# Designing a minibinder for the bacterial molybdopterin synthase catalytic subunit

Target sequence: MFSAIVRERIDPAHVLTLIGADQDGASLLFLGVVRDHNDGRSVGGMRYDTYEEMAAEVLSEIVDEAARSAGTDRIATIHRTGELEVGEVSVAIAVSSPHRAQAYDASRYIIEEIKKRLPVWKKERYSDGAEEWVEGRTPRAPDVAHQAPGAPDVAPKADGS

Starting binder: SKKRRLLRKNKRRFRKAKEFVRKKAKEAKKSKPLSEKNLKTAENQLDSLDRLEKKKDKKIKKMF

Computed backbone of the complex, before any changes:
Amino acid sequence: MFSAIVRERIDPAHVLTLIGADQDGASLLFLGVVRDHNDGRSVGGMRYDTYEEMAAEVLSEIVDEAARSAGTDRIATIHRTGELEVGEVSVAIAVSSPHRAQAYDASRYIIEEIKKRLPVWKKERYSDGAEEWVEGRTPRAPDVAHQAPGAPDVAPKADGS
Amino acid sequence: SKKRRLLRKNKRRFRKAKEFVRKKAKEAKKSKPLSEKNLKTAENQLDSLDRLEKKKDKKIKKMF
Repeated sequence: MFSAIVRERIDPAHVLTLIGADQDGASLLFLGVVRDHNDGRSVGGMRYDTYEEMAAEVLSEIVDEAARSAGTDRIATIHRTGELEVGEVSVAIAVSSPHRAQAYDASRYIIEEIKKRLPVWKKERYSDGAEEWVEGRTPRAPDVAHQAPGAPDVAPKADGS
Repeated sequence: SKKRRLLRKNKRRFRKAKEFVRKKAKEAKKSKPLSEKNLKTAENQLDSLDRLEKKKDKKIKKMF
């Protein structure tokens, strides 16, 4: 297992080299990437403010939890801190496991717990020069994945589907 | 004792981390109208730090 808080750019190819075993039939890479917009506003960049030593310990704890619950220890998670530009990777989560379900479960657990628990604070810089602190959670609407399982969870599921 | 020194060091480390979270929550409140989500984020981070501190304390106590 590997986890780190880093100021330098994350190389996804390198992160993939940190996982794998001969018994593993699945590998999964999740990348959080800085987008050019938030809530309809144009974004030019962002900054993560972190207490790096403690953030690293919290991240290590999250990865340990995921390994125990998913049943794989072939996990690498790197979270960026400091200044990021649009298109840069803010977080990378690589998991390898015998079967794909374990990798999806571990990756999902790690990203959700990061957004809840990791002591990082994101400040977005908008194209008009304004800056605002934003929450570390995934936006609820109008996420395409969320739209499909809205209320009802499966939006295409008609009444009586 | 060595046990007592390690427990004090651990308490100091987590106190500084919680102060960081509280400081960021205050900054977010000043620069933007307070949102329920920013308060909940800070609460979740503080709760997680409290749990991790207790876990580390137990580990230190088991060493001795």

All structures and binding outcomes described here come from computational prediction, not from measurement.

## Trial 1

What happens on changing the binder's lysine 24 to phenylalanine? In the first helix, Lys24 lies against the target's Asp49, Trp121 and Trp133 and forms a salt bridge with Asp49.

Predicted affinity decreases, so the starting design remains the reference, the best design so far. Phe24 touches the same residues, but the salt bridge disappears, as does one between binder Lys32 and target Glu132. The ring probably cannot compensate for the lost charge pairing.

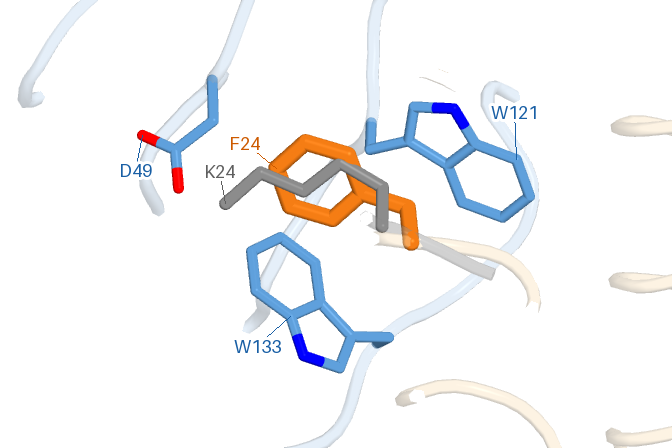
Lysine 24 to phenylalanine beside target Asp49, Trp121 and Trp133, with the old side chain gray, the new one orange and target residues blue. These views use one predicted model apiece and draw its polar contacts as dashes; the text follows the consensus of the predictions, so the two can differ.

## Trial 2

How does the binder fare with phenylalanine 14 to tryptophan plus leucine 52 to phenylalanine? Phe14 touches target Met54, while Leu52, in the second helix, rests against target Glu57, Val58 and Glu61.

The pair is predicted to weaken binding greatly and is dropped. The binder can no longer be placed reliably, so its new contacts are unknown. Crowding by larger side chains is plausible, but neither substitution can be blamed individually.

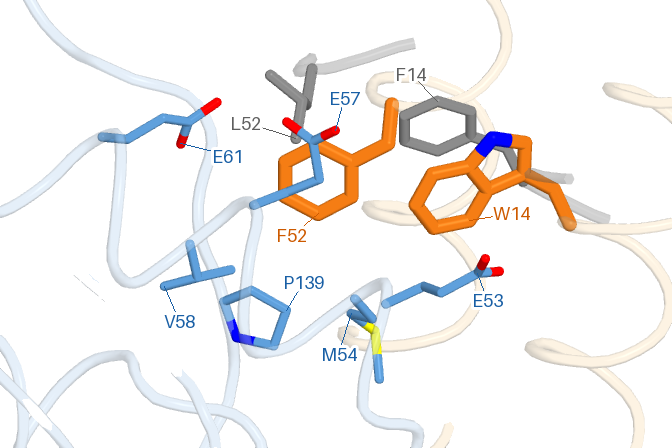
Phenylalanine 14 to tryptophan and leucine 52 to phenylalanine, with target Met54, Glu57, Val58 and Glu61.

## Trial 3

What does a charge reversal, lysine 55 to glutamate, do? In the binder's second helix, Lys55 forms a salt bridge with target Glu61 but also sits near the positive target Arg68.

The substitution is expected to reduce affinity, and Lys55 stays. Glu55 makes no lasting target contact, and binder Lys32 loses its bridge to target Glu132. Attraction to Glu61 seems to outweigh any repulsion from Arg68.

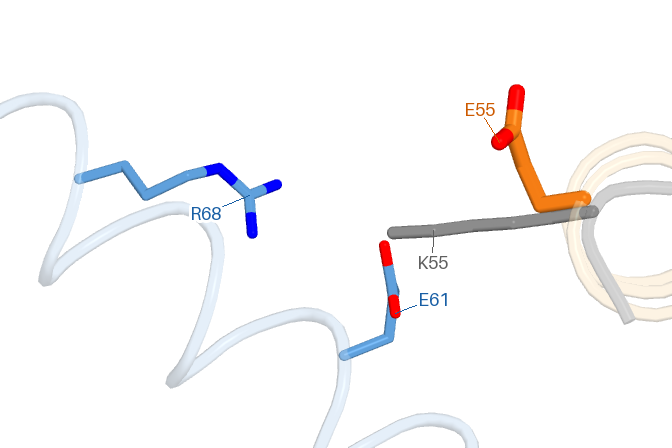
Lysine 55 to glutamate, with target Glu61 and Arg68.

## Trial 4

What about leucine 52 to arginine? The binder's leucine touches target Val58 and the acidic Glu57 and Glu61.

This is expected to hurt binding, so the reference stands. Arg52 forms salt bridges with both glutamates but gives up the leucine's packing, while binder Lys32 and Lys37 lose target Glu132 and Glu135, respectively. Salt bridges compete with water and may be a poor exchange for nonpolar contact with Val58.

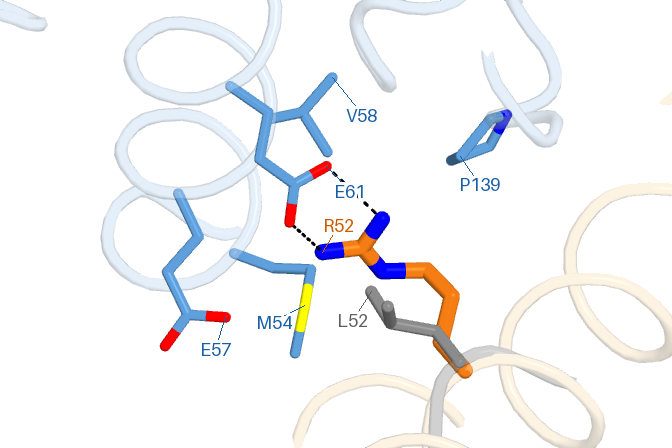
Leucine 52 to arginine near target Glu57, Val58 and Glu61, with the old binder overlaid on the new pose.

## Trial 5

Does changing alanine 25 to glutamate matter? Ala25, in the binder's first helix, only grazes target Trp121.

Predicted affinity increases, and this design becomes the reference. Glu25 also just brushes Trp121, and binder Lys37 loses its salt bridge to target Glu135. The contacts do not explain the gain.

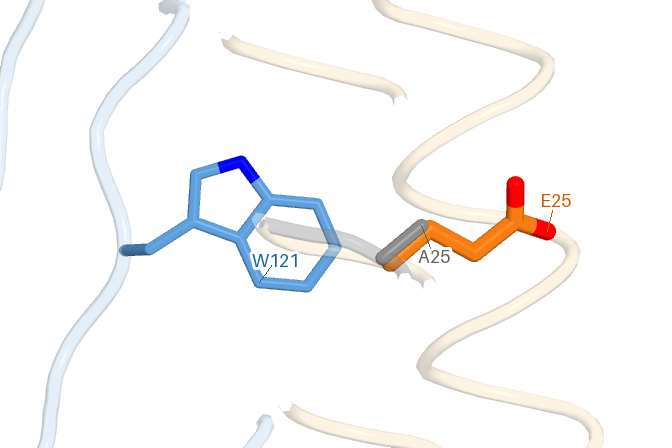
Alanine 25 to glutamate, with target Trp121.

## Trial 6

What follows from leucine 49 to threonine? Leu49 extends from the binder's second helix onto target Met54.

The substitution is predicted to weaken binding sharply and is discarded. No dependable bound arrangement emerges. Threonine is shorter, more polar and less favorable in helices, so it may uncover the methionine or unsettle the helix.

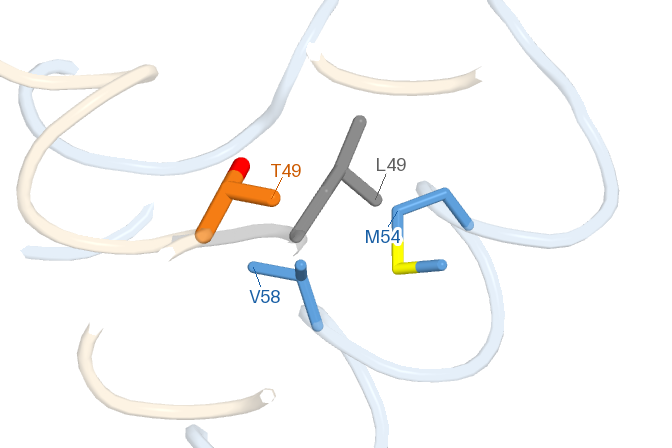
Leucine 49 to threonine, with target Met54 and Val58.

## Trial 7

How do phenylalanine 20 to tryptophan and threonine 41 to glutamine work together? Phe20, in the binder's first helix, contacts target Asp49, Thr50, Tyr51 and Trp121. Thr41 meets that same tryptophan from the second helix.

The pair is expected to enhance affinity, and both enter the reference. Trp20 keeps the old contacts and reaches target Pro119. Gln41 stays against Trp121 and adds a hydrogen bond to the backbone of target Val120. Binder Ala28 gains contact with Trp121, although some packing on target Trp133 and Arg117 is lost. The broader ring, the hydrogen bond or both could be responsible.

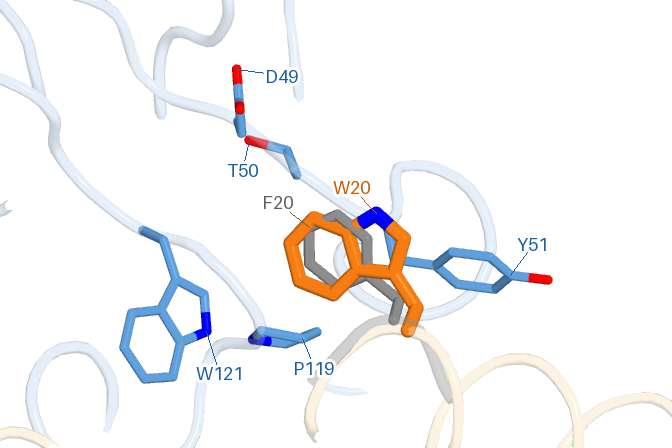
Phenylalanine 20 to tryptophan, with target Asp49, Thr50, Tyr51, Pro119 and Trp121.

## Trial 8

What if the binder now reverts glutamate 25 to alanine? Glu25 still makes only glancing contact with target Trp121.

Predicted affinity is about the same, and the reference keeps Glu25. Ala25 now rests against Trp121. The glutamate's earlier advantage apparently depends on the surrounding residues.

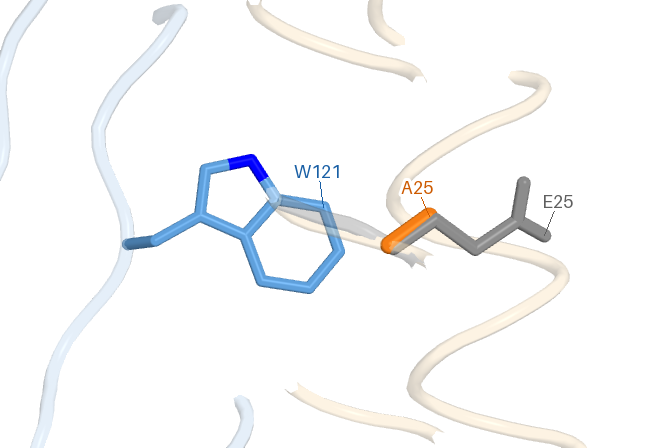
Glutamate 25 to alanine near target Trp121, with the old binder overlaid on the new pose.

## Trial 9

What is the effect of alanine 42 to tyrosine? Ala42, in the binder's second helix, sits against target Trp121.

Predicted affinity decreases steeply, so alanine stays. Tyr42 still touches Trp121, and binder Val21 joins it, but binder Trp20 loses target Pro119 and binder Ala28 loses Trp121. The bulky ring probably disturbs a close fit around the target's tryptophan.

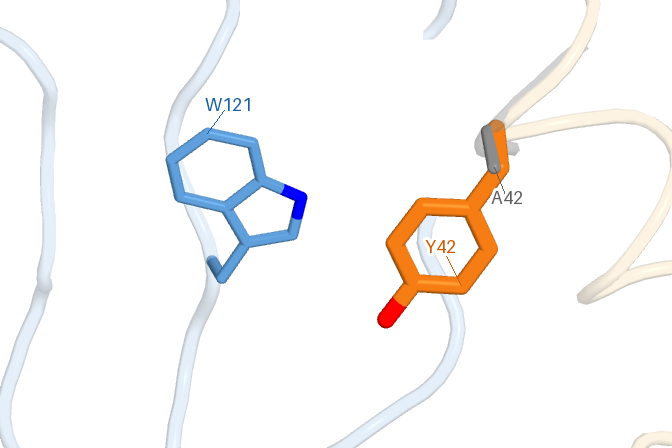
Alanine 42 to tyrosine, with target Trp121.

## Trial 10

What comes of lysine 32 to histidine? Lys32 lies in the loop between the binder's helices and has no persistent target contact in the current reference.

The substitution is predicted to strengthen binding and is carried forward. His32 hydrogen bonds to the backbone of target Trp133 and Glu135 and leans on Glu135. Nearby, binder Ser31 gains a hydrogen bond to the Trp133 backbone, while binder Glu25 and Glu27 settle against target Trp121 and Trp133, respectively. The compact polar ring likely anchors the loop better than a flexible lysine.

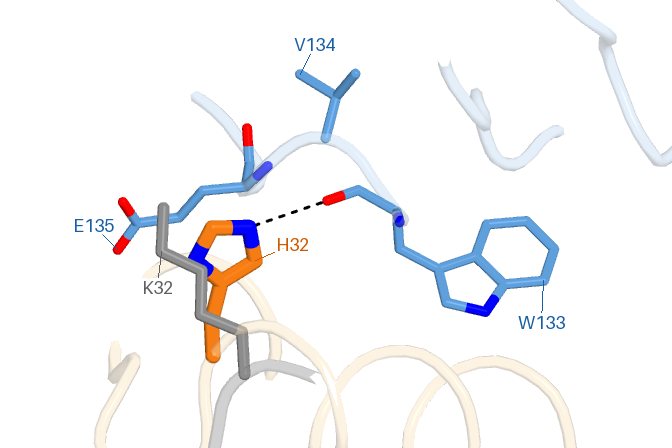
Lysine 32 to histidine, with target Trp133, Val134 and Glu135.

## Trial 11

How does arginine 51 to aspartate affect binding? Arg51, in the binder's second helix, puts a positive charge near target Arg117.

Affinity is expected to change little, and Arg51 remains. Asp51 removes the like-charge pairing but finds no stable partner. The repulsion may be weak to begin with, perhaps because water screens it.

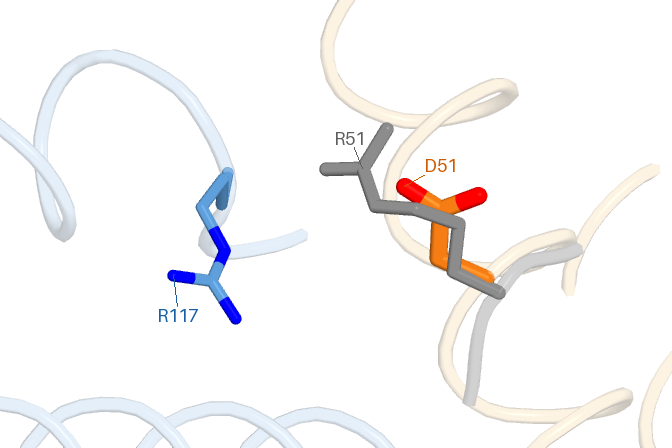
Arginine 51 to aspartate, with target Arg117.

## Trial 12

What happens when glutamate 25 to lysine is combined with glutamate 27 to glutamine? In the binder's first helix, Glu25 touches target Trp121, while Glu27 touches target Trp133 and lies near the negative target Asp49.

Together they are expected to reduce affinity substantially, and neither is kept. Each new residue hardly reaches its tryptophan, and binder Ala28 and Ser31 lose their hold on Trp133. Extra positive charge on a lysine-rich helix might loosen this region, but the two effects cannot be separated.

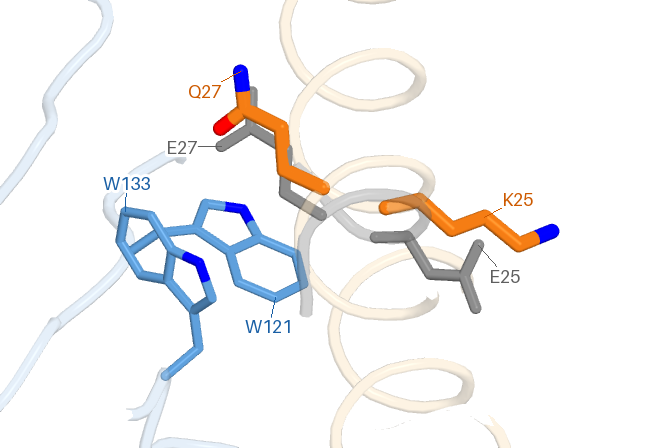
Glutamate 25 to lysine and glutamate 27 to glutamine, with target Trp121 and Trp133.

## Trial 13

What does lysine 29 to leucine do? Lys29, late in the binder's first helix, has no consistent contact with the target.

Predicted binding is essentially unchanged, and the reference stands. Leu29 does not engage the target either, which probably explains the indifference, even though binder Ser31 loses its contacts with target Trp133.

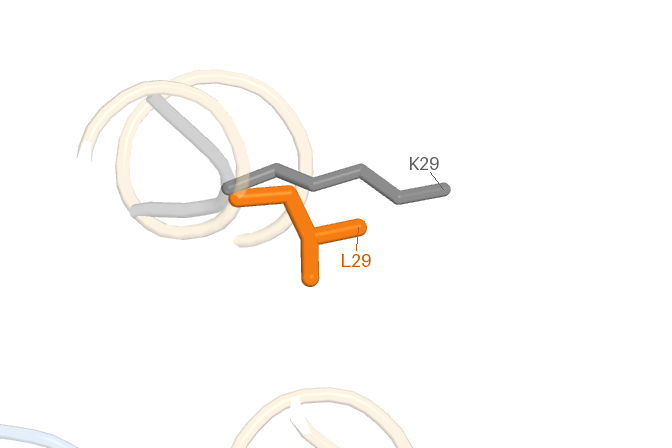
Lysine 29 to leucine, with no target residue near enough to be drawn.

## Trial 14

Does lysine 16 to tryptophan make a difference? Lys16, in the binder's first helix, only skims target Tyr51.

It is expected neither to help nor to hurt appreciably, so Lys16 stays. Trp16 makes equally marginal contact with Tyr51, suggesting that the position is too peripheral for a large ring to add useful packing.

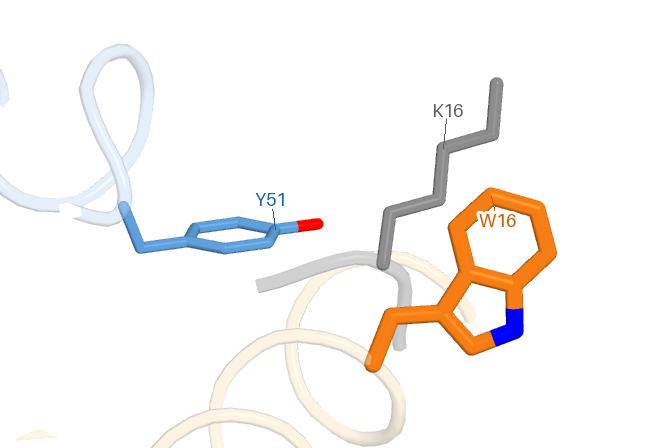
Lysine 16 to tryptophan, with target Tyr51.

## Trial 15

How does the binder respond to alanine 17 to leucine? Ala17, in the first helix, lies against target Tyr51 and Met54.

Predicted affinity decreases greatly, and alanine is retained. Leu17 keeps both contacts and reaches target Pro119, but binder Arg13 loses its salt bridge to target Glu53, and binder Leu49 comes off Met54. The larger side chain probably acts as a wedge.

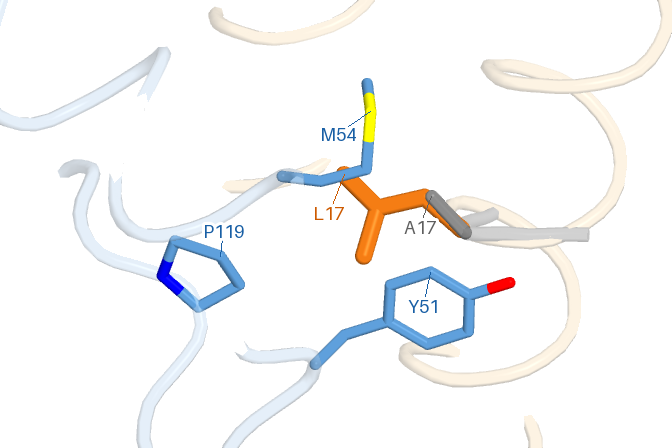
Alanine 17 to leucine, with target Tyr51, Met54 and Pro119.

## Trial 16

What results from glutamine 41 to tyrosine? The binder's Gln41 touches target Trp121 and hydrogen bonds to the backbone of target Val120.

Predicted affinity holds roughly steady, and the reference keeps Gln41. Tyr41 preserves both interactions and reaches target Gly136, while binder Ser31 and Ser35 lose packing on target Trp133 and Glu135, respectively. The gains and losses may cancel.

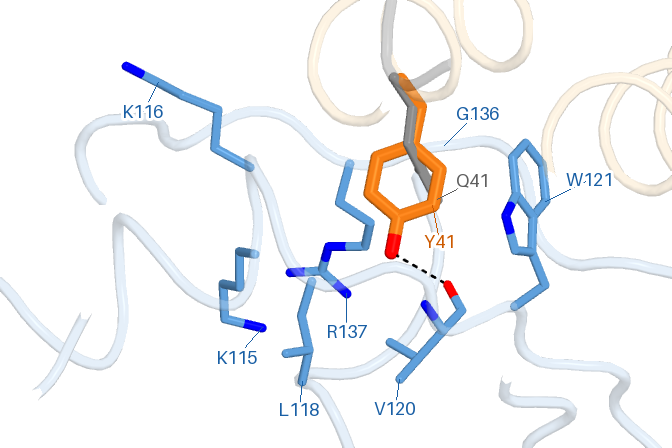
Glutamine 41 to tyrosine, with target residues including Val120, Trp121 and Gly136.

## What does this target want from a binder?

The best design overall comes from trial 10 and combines phenylalanine 20 to tryptophan, alanine 25 to glutamate, lysine 32 to histidine and threonine 41 to glutamine. It is predicted to bind far more strongly than the starting design, with a confidently modelled interface.

Final binder: SKKRRLLRKNKRRFRKAKEWVRKKEKEAKKSHPLSEKNLKQAENQLDSLDRLEKKKDKKIKKMF

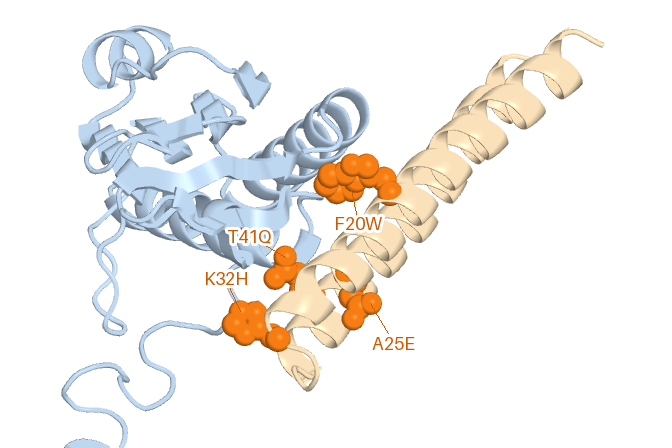
The final complex, with the target pale blue, the binder pale orange and side chains that differ from the start as orange spheres.

The predictions favor close nonpolar packing around target Met54, supplied by binder Phe14, Ala17 and Leu49, with binder Leu52 on target Val58. Around target Trp121, they favor a small residue at binder position 42, along with the combination of tryptophan at 20 and a residue at 41, glutamine or tyrosine, that hydrogen bonds to the target's backbone.

Among the binder's polar contacts, they favor histidine at 32 for the backbone of target Trp133 and Glu135, and lysines at 24 and 55 for target Asp49 and Glu61. Binder positions 16, 29 and 51 tolerate the substitutions tried.

The predictions argue against bulk at binder positions 17 and 42, threonine at 49, arginine at 52, enlarging 14 and 52 together, and pairing lysine at 25 with glutamine at 27. In these models, a new contact is worth little if it displaces the packing around it.